The target is an NlpC/P60 domain-containing protein from Petrotoga.

Target sequence: MAGGGSDYNRDCSRFIMDIFKCFGVYLPRDSKYQEIMTPAERTSFPQQTEERKIILDGLKTGDILFMKGHVMMYLGKFGNEYYVIHQGAGFKQKKPNGDLENFDIHGTFIMPLSVYTLNSSTTYLDSLSSAVKITQGLKI

Starting binder: MKRDFAERKRRNYLSFRADSEDVERQIYKLAYKMKRRFKNKGLDPEEALEAFLAELEKMFPEVMRAISRFRR

Predicted complex (target, then binder):
């Protein structure tokens, strides 16, 4: 969200950093560096949506999801949807007529990954680059 | 007043309860609670993190059920 008051990329990574800092896990400030430098198992997302879901099925609450310029915390699966909590600008949701409806949040919220990013016609699910499994390999 | 949920209905569906504190503050409060609980007992931070994640895991389906009740 260029042109906004705050840098949403920086706000999303600050949210993650601040949570883990409470527990002695010191993540970098920038989401790019959180993705490549976090000392835990990292899995890249494959191109096919159904293969992405297989990876999501292997995650636990608290694992970290990345996309270009953005980071989110995985919460779990509910009603065949995969949910995250993150600081972000919002999302778009497809209406029955096929049009996308904007939901401008500008804060921290829970959402399914099946909704669309505000500035594209791609879902968050299909935008994911990698998962970092903090819950499986992080020892403090 | 019961907060008007017409406009906030979508926020409630995709966030914690709209008539409650900001969801970010709720997450930080939980994290601080777990940190303090284990620090006061002299336990290591890994145990506190595990407790935080376990509580969050338990809260998630409860939050989703609450959000579902506000949908028509």
């Amino acid at each position: 969200m260029a042109g906004g008051g705050s840098d949403y990329n920086r706000d999303c990574s600050r949210f993650i950093m601040d949570i883990f800092k409470c527990f002695g896990v010191y993540l970098p400030r920038d989401s790019k560096y959180q993705e490549i430098m976090t000392p835990a198992e990292r899995t890249s997302f494959p191109q096919q949506t159904e293969e992405r879901k297989i990876i999501l099925d292997g995650l636990k609450t608290g694992d970290i999801l990345f996309m270009k310029g953005h980071v989110m915390m995985y919460l779990g699966k509910f009603g065949n949807e995969y949910y995250v909590i993150h600081q972000g600008a919002g999302f778009k949701q497809k209406k029955p007529n096929g049009d996308l409806e904007n939901f401008d949040i500008h804060g921290t919220f829970i959402m399914p990954l099946s909704v669309y990013t505000l500035n594209s016609s791609t879902t968050y699910l299909d935008s994911l680059s990698s998962a970092v499994k903090i819950t499986q390999g992080l020892k403090i | 007043m019961k907060r008007d949920f017409a406009e906030r209905k979508r926020r409630n569906y995709l966030s914690f309860r709209a008539d409650s504190e900001d969801v970010e503050r709720q997450i930080y409060k939980l994290a601080y609670k777990m940190k303090r609980r284990f620090k006061n007992k002299g336990l290591d931070p890994e145990e506190a993190l595990e407790a935080f994640l376990a509580e969050l895991e338990k809260m998630f389906p409860e939050v989703m059920r609450a959000i579902s009740r506000f949908r028509r």

All structures and binding effects here are computed predictions, not experimental measurements.

## Variant 1

Leucine 14 to tyrosine, in the binder's first helix, accompanies glutamate 57 to phenylalanine in its second. The original residues touch target Phe91 and Thr61, respectively. When introduced, these substitutions greatly impair predicted binding. Tyr14 finds no stable partner and Phe57 only grazes Thr61, so neither ring seems to fit usefully.

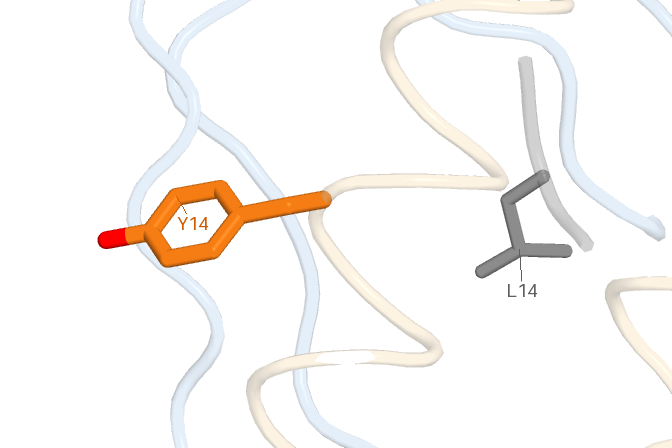
Leucine 14 to tyrosine, overlaid with no target residue nearby; close-ups show old side chains gray, new ones orange and target residues blue. Throughout, dashed lines are the polar contacts of just the one model drawn; the text goes by what most predictions agree on, which may be fewer bonds.

## Variant 2

The second helix takes phenylalanine 52 to tyrosine, methionine 64 to phenylalanine and arginine 65 to lysine. Phe52 rests on target Ile19 and Phe23, the other two on target Phe78, and Met64 also on Tyr83. The variant is predicted to be strongly affinity-lowering. The binder shifts and positions 64 and 65 disengage. Tyr52 keeps its partners, though its hydroxyl may suit them poorly.

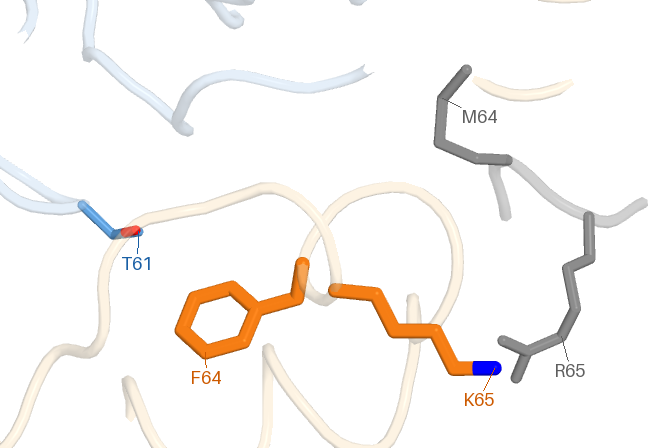
Methionine 64 to phenylalanine and arginine 65 to lysine, overlaid near target Thr61.

## Variant 3

Lysine 35 to arginine, beside target Cys22, joins phenylalanine 52 to glutamine and phenylalanine 60 to tyrosine. Phe60 covers target Leu75 through Phe78, plus Tyr83. With these, the modelled binder appears to bind far less tightly. No reliable complex emerges, possibly because polar groups replace greasy packing.

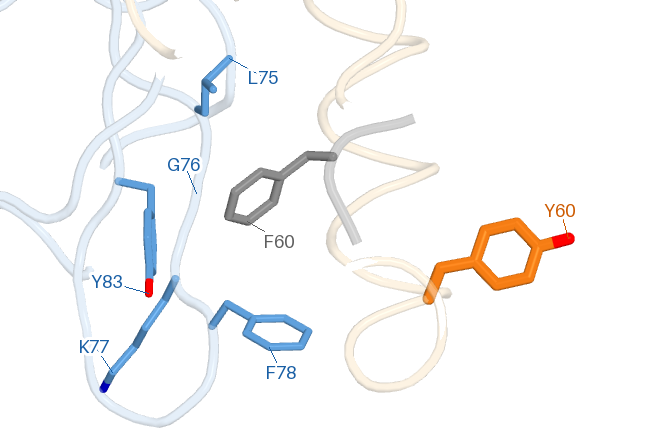
Phenylalanine 60 to tyrosine, overlaid on target Leu75 through Phe78 and Tyr83.

## Variant 4

The first helix takes arginine 10 to asparagine, arginine 11 to tryptophan and isoleucine 27 to phenylalanine. Arg10 forms a salt bridge with target Glu101, Arg11 is free, and Ile27 nestles against target Phe15, Ile19 and Ile85. This sequence is predicted to bind more loosely. Trp11 reaches target Ile110 and Phe27 adds Met73, but the lost salt bridge and lost packing elsewhere may outweigh both.

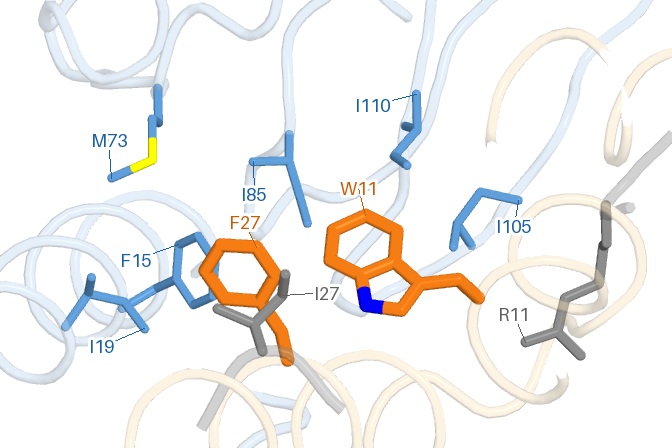
Isoleucine 27 to phenylalanine and arginine 11 to tryptophan, with target Phe15, Ile19, Met73 and Ile110.

## Variant 5

Glutamate 24 to alanine comes with glutamate 46 to tyrosine. Glu24 touches target Phe15 and hydrogen-bonds to Thr108, while Glu46 brushes target Ile140. Relative to the template, still the starting binder, predicted complex formation seems about unaffected. Ala24 keeps touching Thr108, and in a shifted pose Tyr46 meets target Leu138, perhaps offsetting the lost bond.

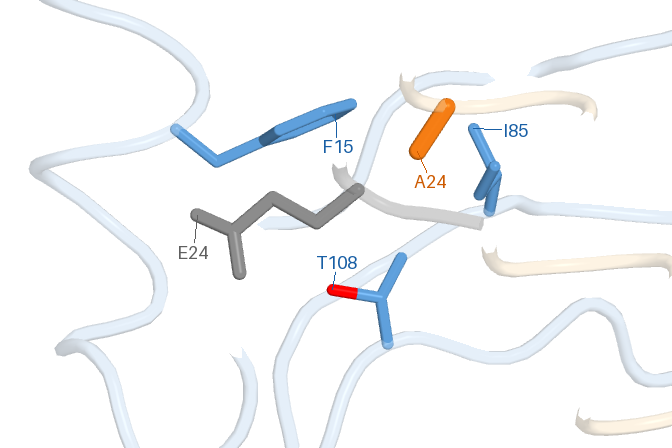
Glutamate 24 to alanine, with target Phe15, Ile85 and Thr108.

## Variant 6

Arginine 11 to methionine and alanine 31 to methionine join methionine 64 to phenylalanine. Of the first-helix pair, only Ala31 touches the target, at Cys22 and Phe23. These substitutions severely impair predicted binding. No dependable pose results; Met31 may be too large for its site.

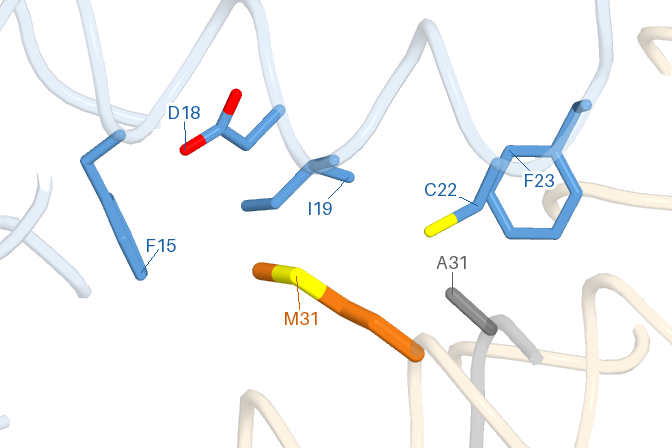
Alanine 31 to methionine, with target Ile19, Cys22 and Phe23.

## Variant 7

Isoleucine 27 to leucine, in the hydrophobic patch, joins tyrosine 32 to phenylalanine, against target Cys22, and glutamate 46 to aspartate, near target Ile140. The variant is computed to be affinity-lowering. Phe32 and Asp46 behave as before, but Leu27 loses target Ile85, suggesting that side-chain branching matters here.

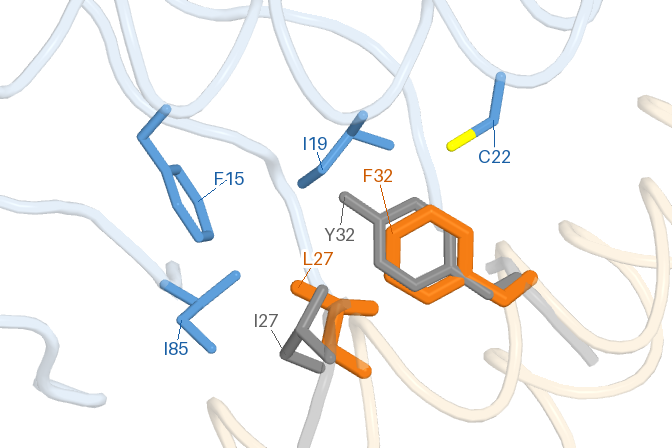
Isoleucine 27 to leucine and tyrosine 32 to phenylalanine, with target Phe15, Ile19, Cys22 and Ile85.

## Variant 8

Alanine 31 to glycine, facing target Cys22 and Phe23, joins phenylalanine 60 to tyrosine and proline 61 to glutamate, both by target Phe78. With these, the modelled binder appears to bind much less tightly. Its placement is uncertain. Glycine may weaken the helix, although Tyr60 is also suspect.

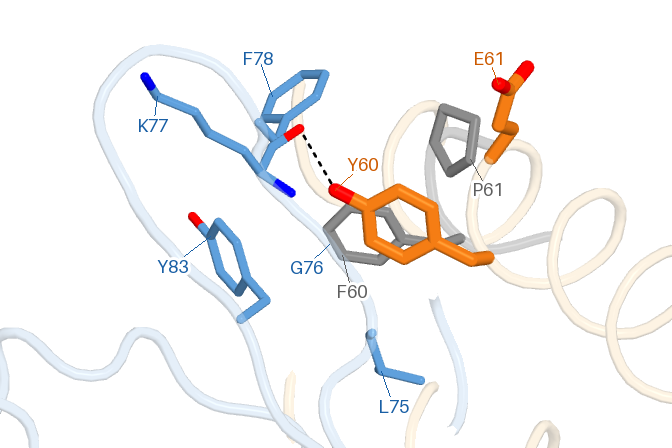
Phenylalanine 60 to tyrosine and proline 61 to glutamate, near target Leu75, Phe78 and Tyr83.

## Variant 9

Leucine 14 to arginine alters the contact with target Phe91, and phenylalanine 60 to methionine that with target Leu75 through Phe78. This sequence is predicted to bind more tightly and becomes the template. Arg14 is free, and Met60 touches target Thr61 and Leu75. Flexible methionine may let the binder resettle: its Ser20 now hydrogen-bonds to the target's Ile110 backbone, and its Glu24 to target Gln87.

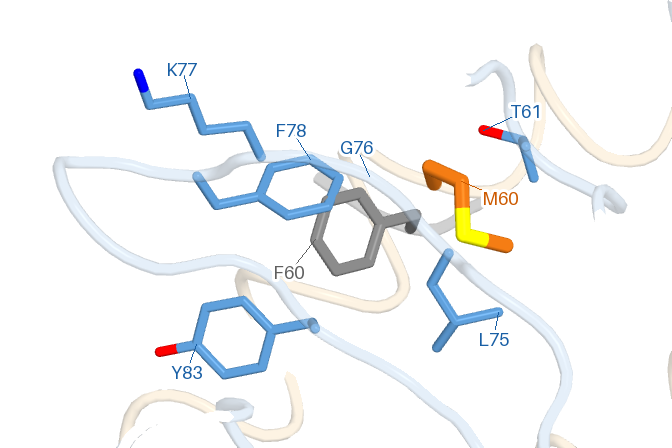
Phenylalanine 60 to methionine, with target Thr61, Leu75 and Phe78.

## Variant 10

Glutamate 24 to aspartate shortens the partner of target Gln87 and Thr108. In the second helix, leucine 53 to alanine affects packing on target Gly62, Ile134 and Thr135, and glutamate 57 to proline on Thr61. Relative to the template, the substitutions seem to disfavor the predicted complex. Asp24 holds only Thr108, Ala53 only Thr61, and Pro57 disengages, possibly distorting its helix.

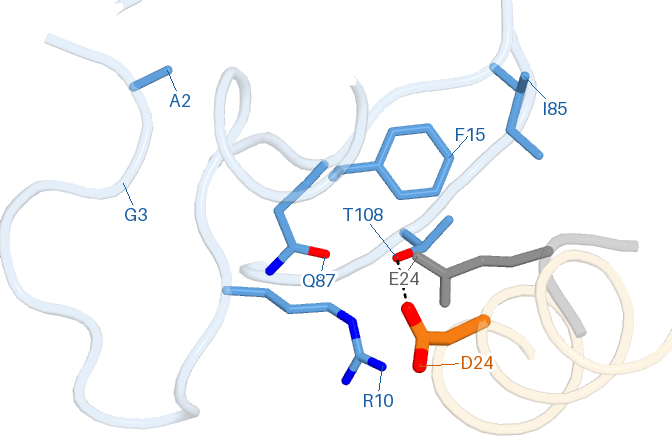
Glutamate 24 to aspartate, with target Phe15, Gln87 and Thr108.

## Variant 11

Arginine 17 to glutamate and lysine 35 to aspartate accompany methionine 60 to phenylalanine. Arg17 hydrogen-bonds to the target's Ile105 backbone, Lys35 touches target Cys22, and Met60 target Thr61 and Leu75. The substitutions sharply impair predicted binding. Glu17 keeps its packing but loses the bond, and Phe60 makes only glancing contact; both may contribute.

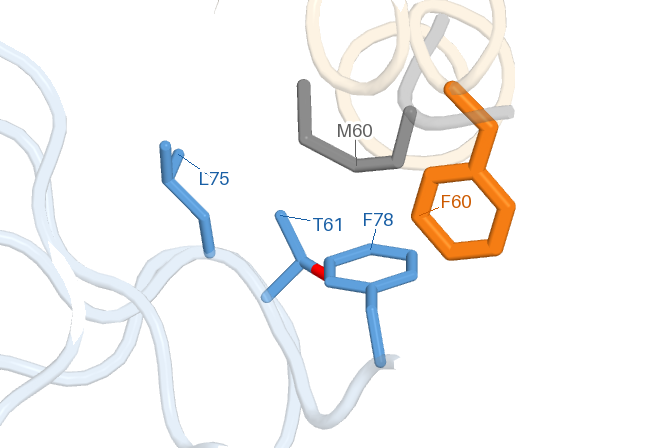
Methionine 60 to phenylalanine, with target Thr61, Leu75 and Phe78.

## Variant 12

This combines tyrosine 13 to lysine, isoleucine 27 to valine and arginine 71 to alanine. Tyr13 hydrogen-bonds to the target's Asp104 backbone, Ile27 occupies its usual patch, and Arg71 hydrogen-bonds to target Tyr83. The variant is predicted to be affinity-lowering. Both bonds vanish, and Val27 seems too short to reach target Ile85.

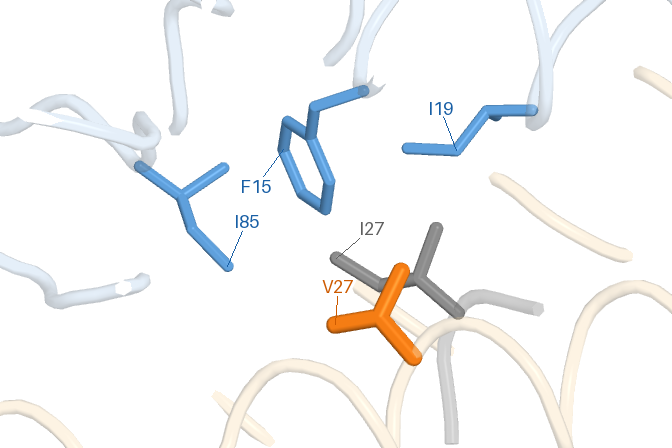
Isoleucine 27 to valine, with target Phe15, Ile19 and Ile85.

## Variant 13

Serine 20 to tyrosine, against target Phe109 and Ile110, joins glutamate 46 to isoleucine, near target Leu138, and phenylalanine 52 to valine, over target Ile19 and Phe23. With these, the modelled binder appears to bind far less tightly. No trustworthy pose forms. Tyr20 may crowd its site while Val52 leaves a gap.

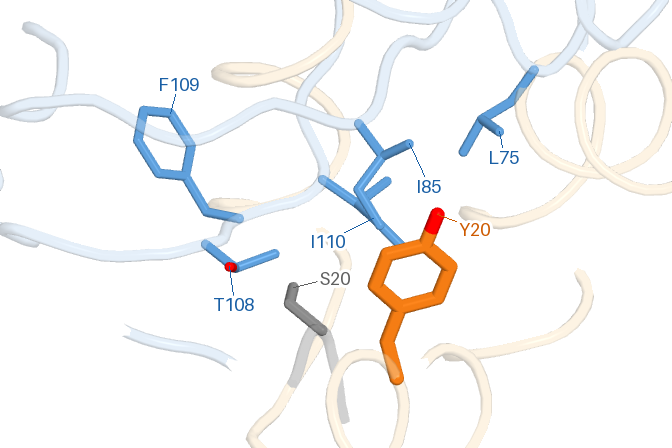
Serine 20 to tyrosine, overlaid on target Thr108, Phe109 and Ile110.

## Variant 14

Aspartate 19 to serine and glutamate 24 to lysine accompany glutamate 46 to isoleucine. Asp19 is free, Glu24 bonds to target Gln87 and Thr108, and Glu46 skims target Leu138. This sequence is predicted to bind more tightly and becomes the template. Ser19 stays free and Ile46 peripheral. Lys24 keeps the Gln87 bond while binder Glu21 takes over bonding to Thr108, a rearrangement that may help.

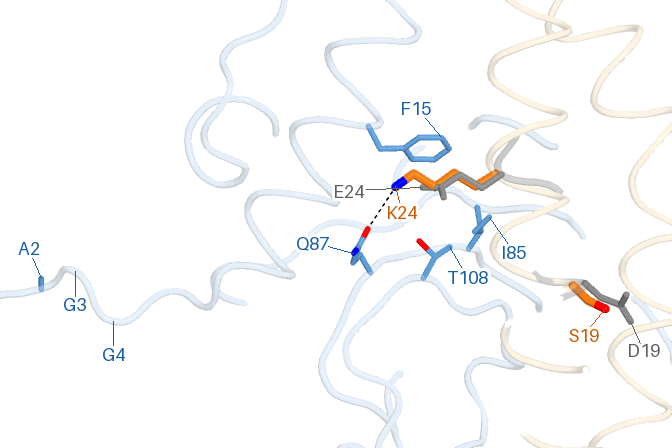
Glutamate 24 to lysine and aspartate 19 to serine, with target Phe15, Gln87 and Thr108.

## Variant 15

Arginine 17 to valine, at target Ile105, joins glutamate 57 to histidine, at target Thr61, and alanine 66 to glutamate, off the interface. Relative to the template, predicted complex formation seems essentially unaffected. The binder shifts: Val17 meets target Ile110, and His57 bonds to Thr61 and touches Phe78. Lost contacts at binder Tyr13 may cancel these gains.

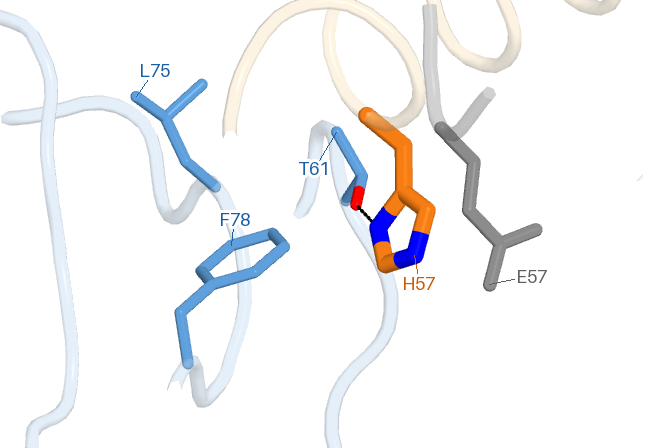
Glutamate 57 to histidine, with target Thr61, Leu75 and Phe78.

## Variant 16

Lysine 24 to glutamate changes the partner of target Gln87, and methionine 60 to aspartate that of target Thr61 and Leu75. The substitutions have little effect on predicted binding. In a shifted pose, Glu24 bonds to target Thr108 and Asp60 touches target Phe78. The contacts do not explain why a charge is tolerated there.

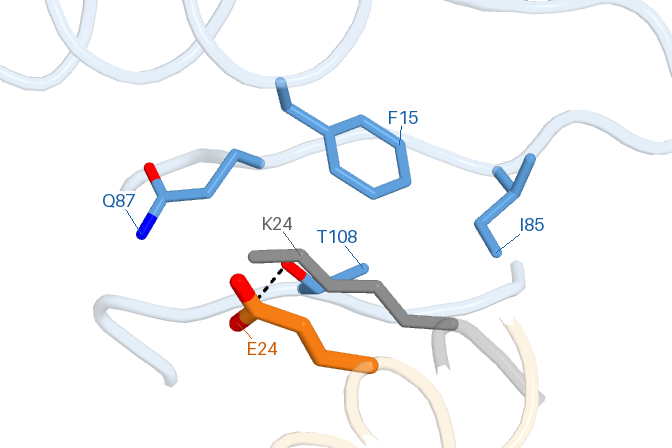
Lysine 24 to glutamate, with target Phe15, Gln87 and Thr108.

## Variant 17

This combines phenylalanine 16 to aspartate, tyrosine 28 to phenylalanine and methionine 64 to leucine. On the target, Phe16 touches Phe91, Phe109 and Ile110; Tyr28 touches Phe15, Asp18 and Ile19; and Met64 touches Gly76 through Phe78 and Tyr83. The variant is computed to be affinity-enhancing and becomes the template. The binder shifts, Asp16 meets target Ile105, Phe28 adds Cys22, and Leu64 retains Phe78 and Tyr83. Better hydrophobic fit is plausible, but no substitution is isolated.

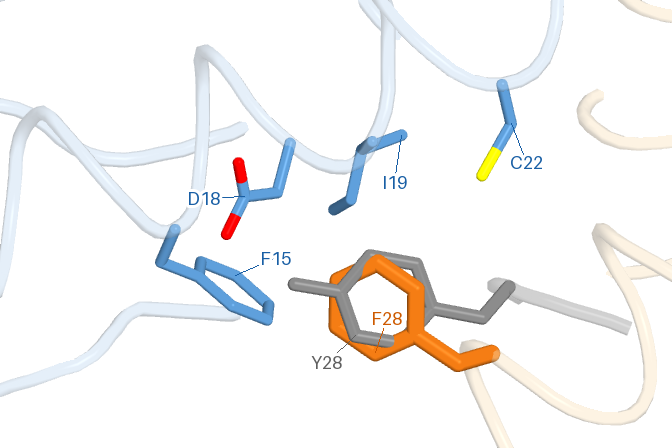
Tyrosine 28 to phenylalanine, with target Phe15, Asp18, Ile19 and Cys22.

## Variant 18

Alanine 31 to leucine and lysine 35 to leucine, both facing target Cys22 and Phe23, join leucine 53 to tyrosine, against target Gly62. With these, the modelled binder appears to bind much less tightly. It has no convincing placement, perhaps because positions 31 and 53 lack room.

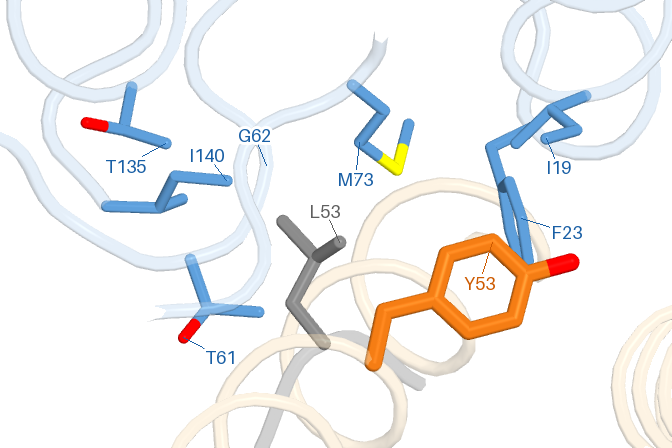
Leucine 53 to tyrosine, overlaid near target Thr61, Gly62 and Thr135.

## Variant 19

The first helix takes arginine 17 to valine, alanine 18 to isoleucine and valine 23 to leucine. Arg17 grazes target Ile105 and His106, Ala18 is free, and Val23 touches target Thr108. This sequence is predicted to bind about as tightly, so the template stays. The new residues gather around target Phe109 and Ile110, but the shift pulls binder Ile27 off target Ile19, possibly cancelling the gain.

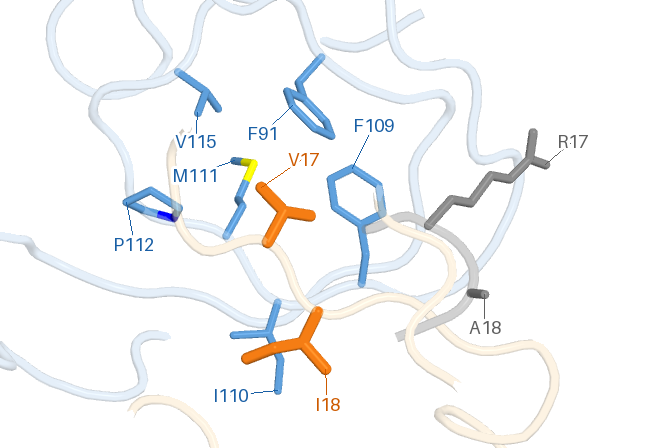
Arginine 17 to valine and alanine 18 to isoleucine, overlaid near target Phe91, Phe109 and Ile110.

## What the predictions favor

Variant 17 is the best design, carrying the substitutions of variants 9, 14 and 17, with predicted binding far above the start.

Final binder: MKRDFAERKRRNYRSDRASSEDVKRQIFKLAYKMKRRFKNKGLDPIEALEAFLAELEKMMPEVLRAISRFRR

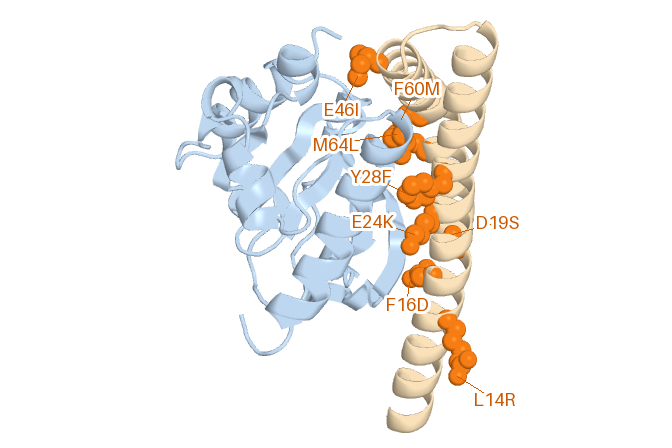
The final complex, with target pale blue, binder pale orange and substituted side chains as orange spheres.

The predictions favor hydrophobic packing on the target's Phe15, Ile19, Cys22 and Phe23: branched isoleucine at binder position 27, aromatic rings at 28 and 52, small alanine at 31 and leucine at 49. Binder Met60 and Leu64 suit a second patch around target Leu75, Phe78 and Tyr83, although aspartate at 60 is tolerated in one variant. Near target Thr108, the models keep a small serine at 20 and accept lysine, glutamate or alanine at 24.

Avoid replacing binder Ile27, Ala31, Lys35, Phe52 or Leu53, and avoid introducing aromatic rings at 60 or 64. Every such variant is predicted to bind worse, though each carries other substitutions that may share the blame.